# Designing a nanobody against a Tenacibaculum YcxB-like protein

A phenylalanine sits among leucines and tyrosines on the strands of the target, a YcxB-like protein domain-containing protein from Tenacibaculum. This hydrophobic patch, together with helical stretches bearing tyrosines and lysines, forms the site for a 116-residue nanobody. All structures and binding effects described here are predictions, and none comes from a measurement.

Target sequence: MEASLKSKKYCIISSERNSYQLDLGHKTIELTFCQLLVLRKKIKYYTSFDKLEKLLNGDNYVLIFLADKSHLLYLDIPHLIELKDLIESIFI

Starting binder: QVQLQESGGGLVQAGGSLRLSCAASGNISSIKNMGWYRQAPGKEREFVAGIFNGGPYYADSVKGRFTISRDNAKNTVYLQMNSLKPEDTAVYYCAAHDRDLIIVYWGQGTQVTVSS

Predicted starting complex, target first:
Amino acid sequence: MEASLKSKKYCIISSERNSYQLDLGHKTIELTFCQLLVLRKKIKYYTSFDKLEKLLNGDNYVLIFLADKSHLLYLDIPHLIELKDLIESIFI
Amino acid sequence: QVQLQESGGGLVQAGGSLRLSCAASGNISSIKNMGWYRQAPGKEREFVAGIFNGGPYYADSVKGRFTISRDNAKNTVYLQMNSLKPEDTAVYYCAAHDRDLIIVYWGQGTQVTVSS
Repeated sequence: MEASLKSKKYCIISSERNSYQLDLGHKTIELTFCQLLVLRKKIKYYTSFDKLEKLLNGDNYVLIFLADKSHLLYLDIPHLIELKDLIESIFI
Repeated sequence: QVQLQESGGGLVQAGGSLRLSCAASGNISSIKNMGWYRQAPGKEREFVAGIFNGGPYYADSVKGRFTISRDNAKNTVYLQMNSLKPEDTAVYYCAAHDRDLIIVYWGQGTQVTVSS
């Protein structure tokens, strides 16, 4: 990532057993593996063709509850796709 | 079609209070999820507070200072902003979300300016 762009890639760090730290830059969210699977399902839902079409034809933002509703993510389409790619890389 | 009209913005000194209102009109029978967003000059629009699936949610930067509430009879959502800081200066937008929390309507915005 180029330093001058101020853009920030999301990252995820696997820590000790069944614990994942999702780093969003401004916020770090701790997830169990089960909570990560729930997030994966929600990301797949919001990146389906009809949902992406709706986002592109209106506003480019989605809200996602995660970690058993303890956190709320507000994502535009580029960040939603970035999160999708990140999550899927864990399940290869 | 749904129309959202914000009001209550203005100029206030740091430490002061403002109450924003967002009145929804039109075909509003399915609109149960509403929120407030703000955009400061040169920054991206960010979430402030919302009533989603019956419960209030707040951005960390405003928790404890701002309170969101709803009057279902008037189809109006309020944002009580206390202990205002200069960094709260922004255009505040009301938004309506569908049942999947995708934003489907935006208001025109109301300016809040907090002077030091």

Numbering runs sequentially along each chain and follows no antibody scheme. Initially, the binder's Phe52 and Tyr57 in CDR2 and Leu101 in CDR3 gather around that phenylalanine, target Phe65. CDR3 also reaches the helices, while framework Tyr37 and Phe47 lie against target Tyr74. Every replacement is in the binder, and each trial is compared with the parent, the best design so far.

## Where CDR2 and CDR3 meet the helices and strands

Does D98V strengthen how the binder holds onto the target? No, predicted binding gets weaker. Asp98 in CDR3 forms a salt bridge with target Lys54, and the variant cannot be placed confidently. Valine has no charge to offer the lysine, which plausibly explains the loss.

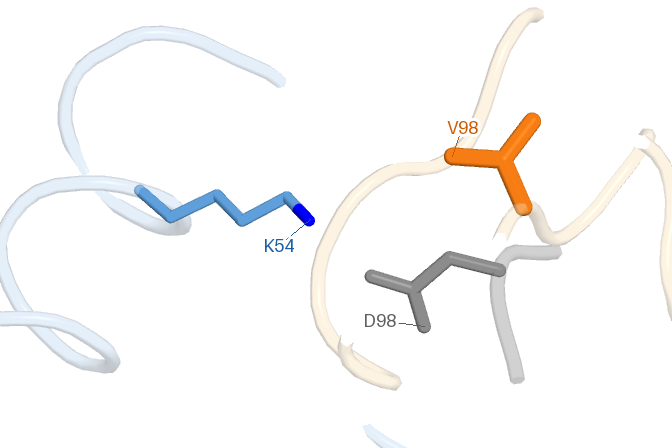
D98V overlaid on the parent's pose, with the old side chain gray, the new one orange and target Lys54 blue. In every panel, a dashed line is a polar contact in that particular model; the text counts only contacts that most of the models share.

What is I102V likely to do to binding? It is predicted to diminish it. Ile102 in CDR3 rests against the target's helical Tyr46 and Leu55, and no reliable pose emerges with valine. Being one carbon smaller, valine may fill this space less well.

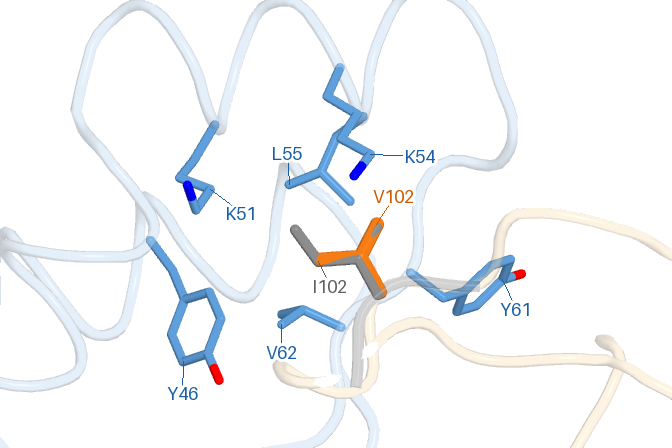
I102V overlaid on the parent's pose, near target Tyr46, Lys54, Leu55 and Val62.

Is Y57K deleterious to binding of the target? Yes, it is predicted to be. Tyr57 covers target Phe65 and Leu72, while the lysine variant's placement is uncertain. A flexible, charged side chain is probably a poor substitute for a ring on this nonpolar surface.

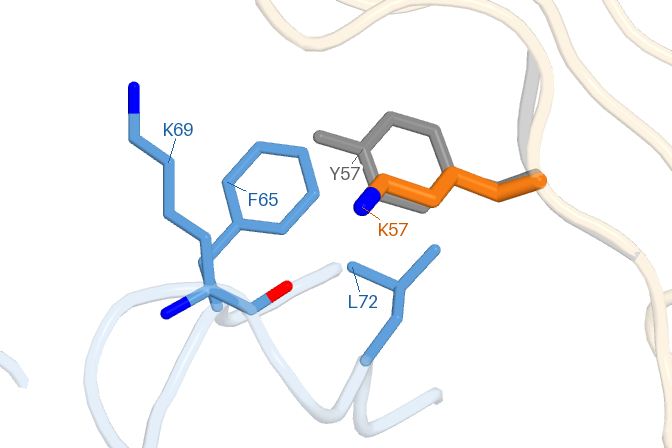
Y57K superimposed on the parent's pose, beside target Phe65, Lys69 and Leu72.

Does F52V tighten the binder's hold? No, modelled binding weakens. Phe52 spans target Leu63, Phe65 and Leu72. The variant has no dependable pose, but short, branched valine may lack the reach to cover this patch.

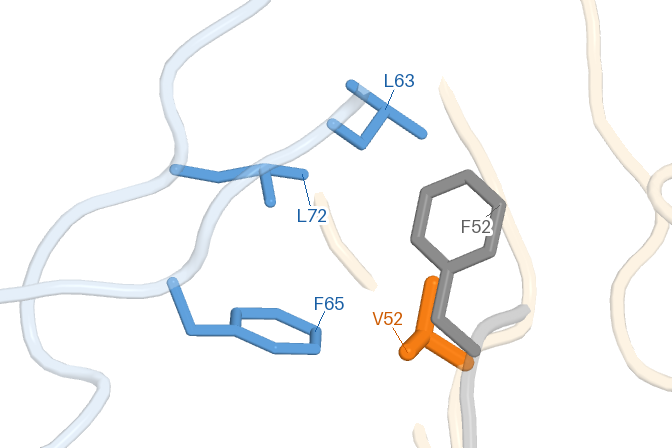
F52V laid onto the parent's pose, facing target Leu63, Phe65 and Leu72.

What is H97Y/L101A likely to do to binding? The prediction is a decline. Both CDR3 residues contact target Leu63, and Leu101 also meets Phe65. Alanine removes hydrophobic surface and tyrosine adds bulk, but with paired changes and no trustworthy pose, neither can be singled out.

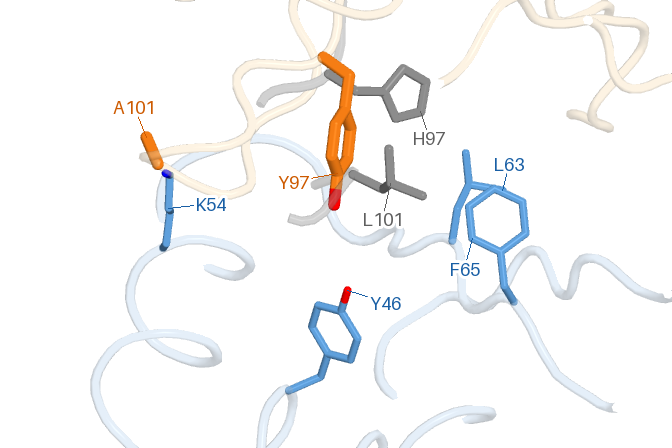
H97Y/L101A overlaid on the parent's pose, with target Tyr46, Lys54, Leu63 and Phe65.

Is H97Q/V104A deleterious? Yes, computed binding suffers. In the parent's CDR3, His97 leans on target Leu63 and Val104 only grazes target Lys54. The variant's position is unresolved. Losing the histidine ring could matter, although the trial does not isolate it.

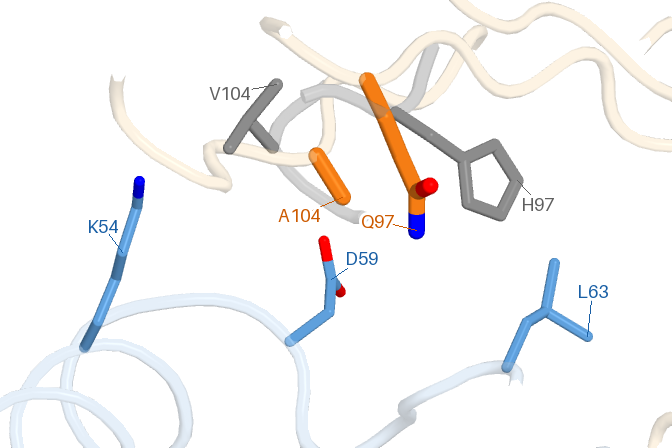
H97Q/V104A superimposed on the parent's pose, near target Lys54, Asp59 and Leu63.

Does Y57I strengthen binding? No, it is expected to weaken it. Tyr57's packing against target Phe65 and Leu72 gives way to an uncertain pose. Since isoleucine is nonpolar, hydrophobicity alone seems insufficient here, and the ring's shape may count.

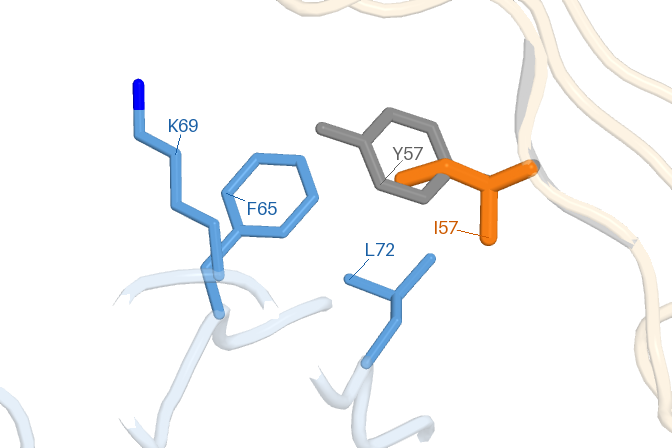
Y57I laid onto the parent's pose, beside target Phe65, Lys69 and Leu72.

What is I102V/I103T likely to do? It lowers predicted binding and leaves no convincing pose. Ile102 contacts target Tyr46 and Leu55, whereas its CDR3 neighbour Ile103 just brushes Asp59, Tyr61 and Tyr74. I102V was unfavorable alone, and adding a small polar threonine does not rescue it.

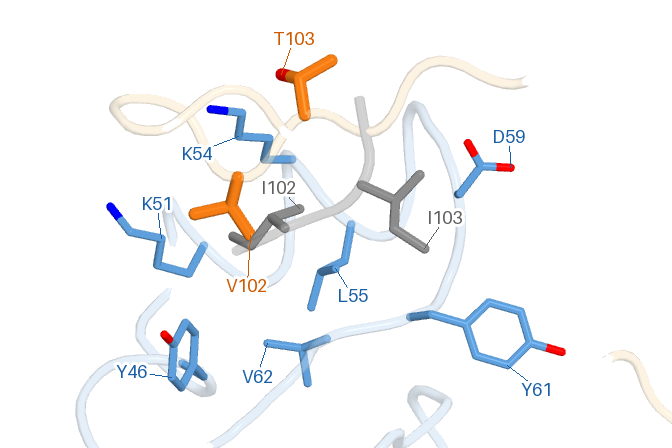
I102V/I103T overlaid on the parent's pose, near target Tyr46, Leu55, Asp59 and Tyr61.

Is D100E deleterious to binding? Yes, according to the prediction. Asp100 in CDR3 lies against target Tyr45 and hydrogen-bonds to it, makes a backbone hydrogen bond with Tyr46, and pairs with Lys51. Glutamate keeps the charge yet gives no assured pose, suggesting that its extra length disturbs a close fit.

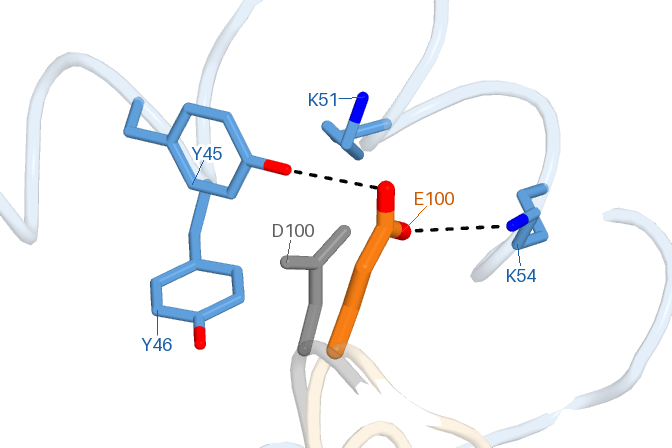
D100E among target Tyr45, Tyr46, Lys51 and Lys54.

Does Y57R improve the binder's hold? No, computed binding gets weaker, and the variant cannot be positioned reliably. Arginine has a flat end group, but it is charged and apparently no match for tyrosine's ring against target Phe65 and Leu72.

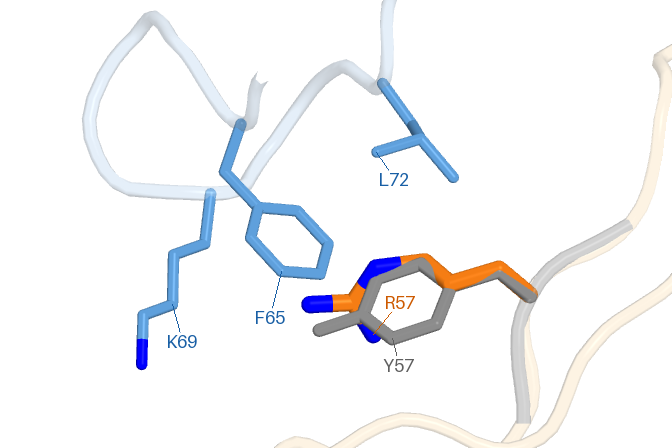
Y57R superimposed on the parent's pose, with target Phe65, Lys69 and Leu72.

What is L101V likely to do to binding? It is expected to diminish it. Leu101 nestles against target Leu63 and Phe65, and the variant's contacts are uncertain. Valine branches closer to the backbone and may fall short of these strand residues.

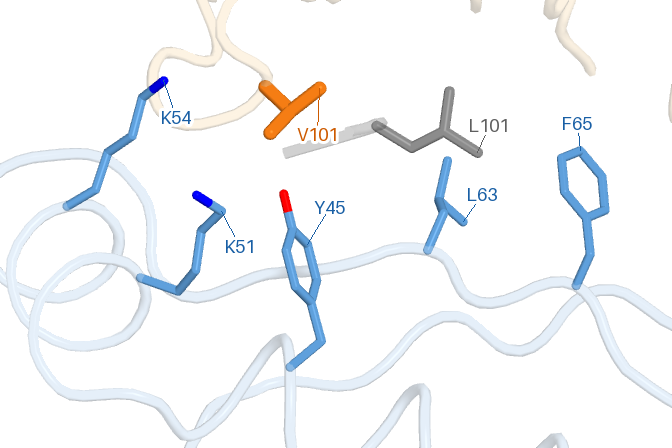
L101V laid onto the parent's pose, near target Tyr45, Leu63 and Phe65.

## The rim of the interface

Is I103P deleterious to binding of the target? No, it is predicted to be advantageous, and the variant becomes the parent. Ile103 only skims target Asp59, Tyr61 and Tyr74, and Pro103 only skims Tyr61.

The larger changes lie elsewhere. In the framework, Glu44 gains a hydrogen bond to target Tyr61, Arg45 a salt bridge with target Asp59, and Phe47 packing against target Leu63. Meanwhile, binder His97 loses its contact with Leu63. Proline restricts the backbone, so it may shape CDR3 in a way that lets the framework approach the target.

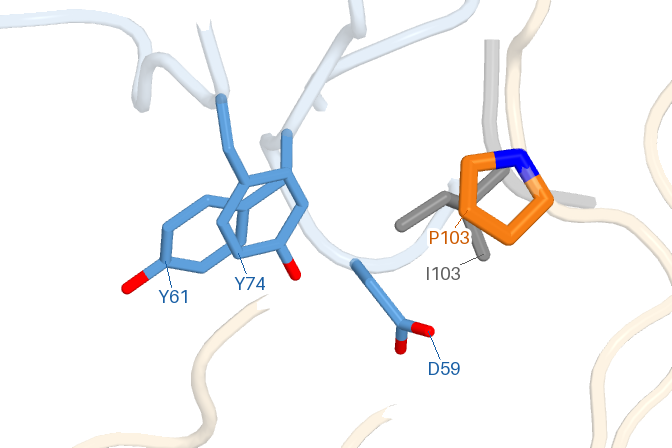
I103P beside target Asp59, Tyr61 and Tyr74.

Does N53D/V104K strengthen the hold on the target? Yes, it strengthens modelled binding, and both replacements are carried forward. Asn53 in CDR2 makes only glancing contact with target Phe65 and Lys69, whereas Asp53 forms a salt bridge with that loop lysine. Position 104 has no persistent contact before or after. The new charge pair is the likelier cause, but neither replacement is tested alone.

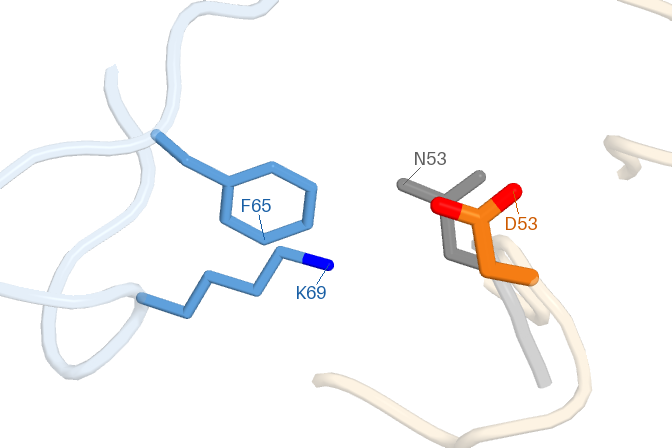
N53D next to target Phe65 and Lys69.

## Around target Tyr45, Phe65 and Leu55

What is D100P likely to do to binding? It is predicted to diminish it sharply. In this parent, Asp100 still packs and hydrogen-bonds with target Tyr45 and keeps its backbone bond with Tyr46. The variant has no reliable pose. Proline lacks both a polar side chain and a backbone NH, so it probably cannot sustain this arrangement.

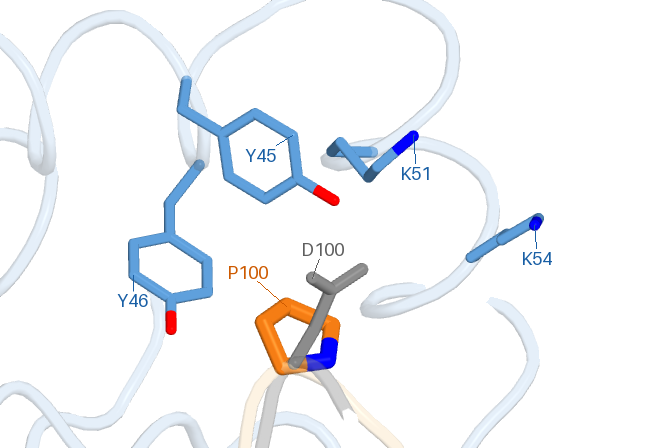
D100P with target Tyr45, Tyr46, Lys51 and Lys54.

Is Y57I deleterious in the current parent? Yes, predicted binding again declines. Tyr57 now rests on target Phe65, while Ile57 reaches both Phe65 and Leu72. Binder His97 regains target Leu63, but Asp53 loses its salt bridge with target Lys69. The added packing apparently does not compensate, and tyrosine may help position the rest of CDR2.

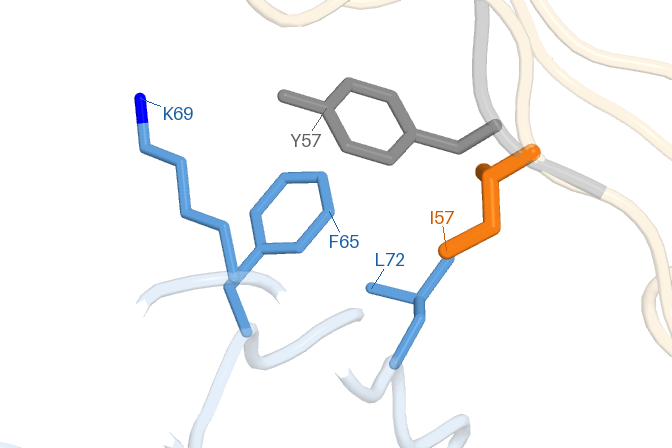
Y57I facing target Phe65, Lys69 and Leu72.

Does D100F strengthen binding? No, computed binding gets far weaker, with no credible pose. A ring might seem suited to target Tyr45 and Tyr46, but phenylalanine is bulky and cannot make aspartate's side-chain hydrogen bond. Together with glutamate and proline, it points to a need for a short, polar side chain.

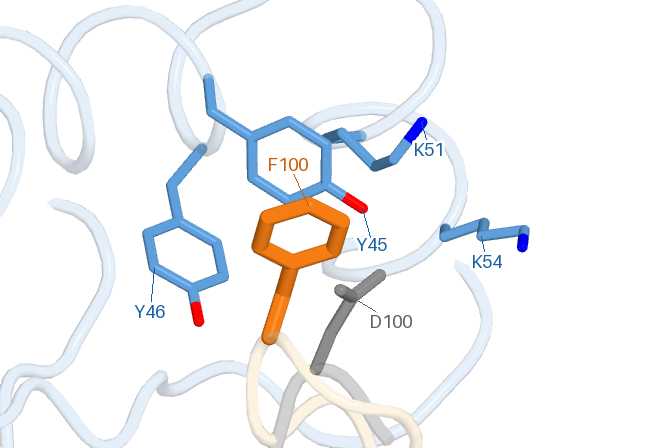
D100F near target Tyr45, Tyr46, Lys51 and Lys54.

What is Y57R/I102L likely to do? The prediction is a large loss of binding. Tyr57 contacts target Phe65, and Ile102 now sits against target Lys54, Leu55 and Val62. The variant cannot be placed with confidence. Leucine's different branching may fit poorly, but Y57R was already unfavorable in the starting design, so leucine's share is unknown.

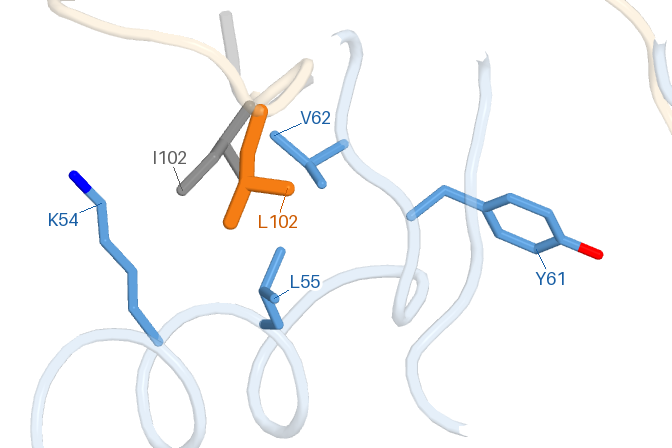
I102L overlaid on the parent's pose, among target Lys54, Leu55, Tyr61 and Val62.

Is F52L deleterious to binding? No, it is advantageous in the prediction and is kept in the parent. Leu52 covers the same target Leu63, Phe65 and Leu72 as phenylalanine, and binder His97 returns to Leu63. Leucine may provide the reach that valine lacked while leaving its neighbours more room than a ring does.

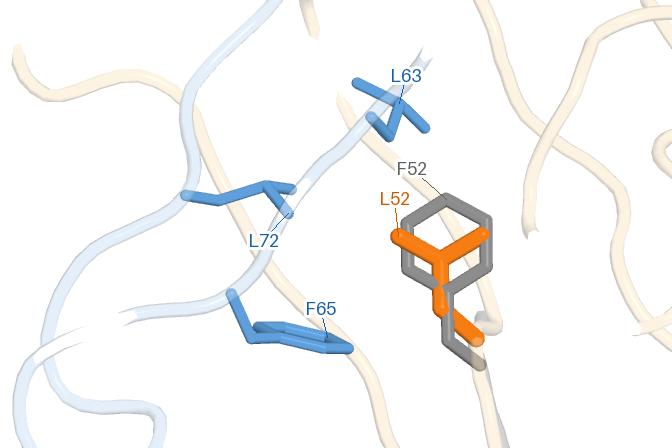
F52L against target Leu63, Phe65 and Leu72.

Does I102V strengthen this parent's hold? No, predicted binding gets much weaker. Val102 retains target Leu55 and Val62 but loses isoleucine's contact with Lys54. Elsewhere, binder Asp100 gains a salt bridge with target Lys51, while Glu44 loses its hydrogen bond to target Tyr61. Removing one carbon seems to loosen the local packing and shift how the binder sits.

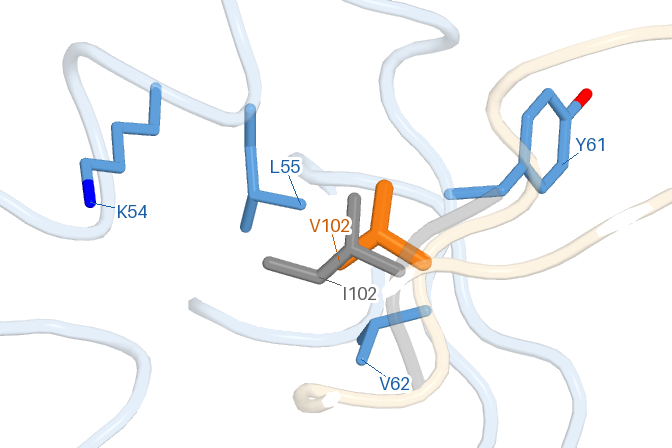
I102V among target Lys54, Leu55, Tyr61 and Val62.

## The interface as a whole

The best design carries F52L/N53D/I103P/V104K. Its predicted binding is far better than that of the starting design, and its interface is modelled with moderate confidence.

Final binder: QVQLQESGGGLVQAGGSLRLSCAASGNISSIKNMGWYRQAPGKEREFVAGILDGGPYYADSVKGRFTISRDNAKNTVYLQMNSLKPEDTAVYYCAAHDRDLIPKYWGQGTQVTVSS

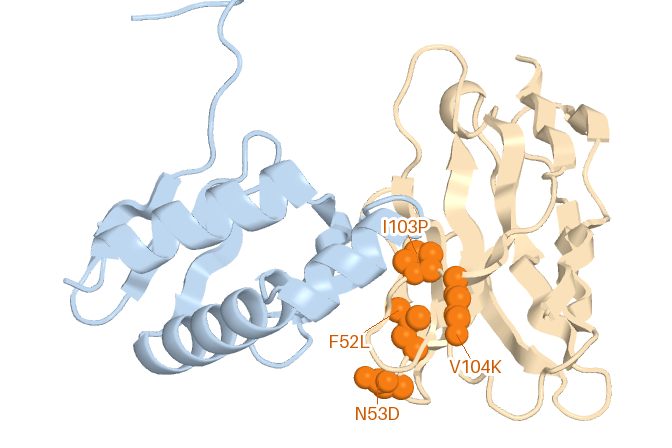
The whole final complex, with the target pale blue, the binder pale orange and side chains that differ from the start as orange spheres.

On the target's strands, the predictions favor well-fitted hydrophobic cover for Leu63, Phe65 and Leu72. The binder supplies it with leucines at 52 and 101 and tyrosine at 57, supported by His97 and Phe47. Leu101 also forms a backbone-to-backbone hydrogen bond with target Leu63. At the helices, they favor aspartate at 100 for target Tyr45 and Tyr46, aspartate at 98 for target Lys54 (which Asp100 also pairs with in the final design), and isoleucine at 102 against target Lys54, Leu55 and the strand residue Val62.

At the rim, they favor proline at 103 and aspartate at 53 opposite target Lys69, the latter tested only alongside Lys104. The framework also takes part, although its residues were not varied: Glu44 meets target Tyr61, Arg45 meets Asp59 and Tyr74, Tyr37 meets Tyr74, and Trp106 meets Asp59.

The predictions argue against shortening positions 52, 101 or 102 to valine, trading Tyr57 for a basic residue or isoleucine, and replacing Asp98 with valine. They also disfavor every replacement tried at Asp100, even glutamate, which preserves its charge.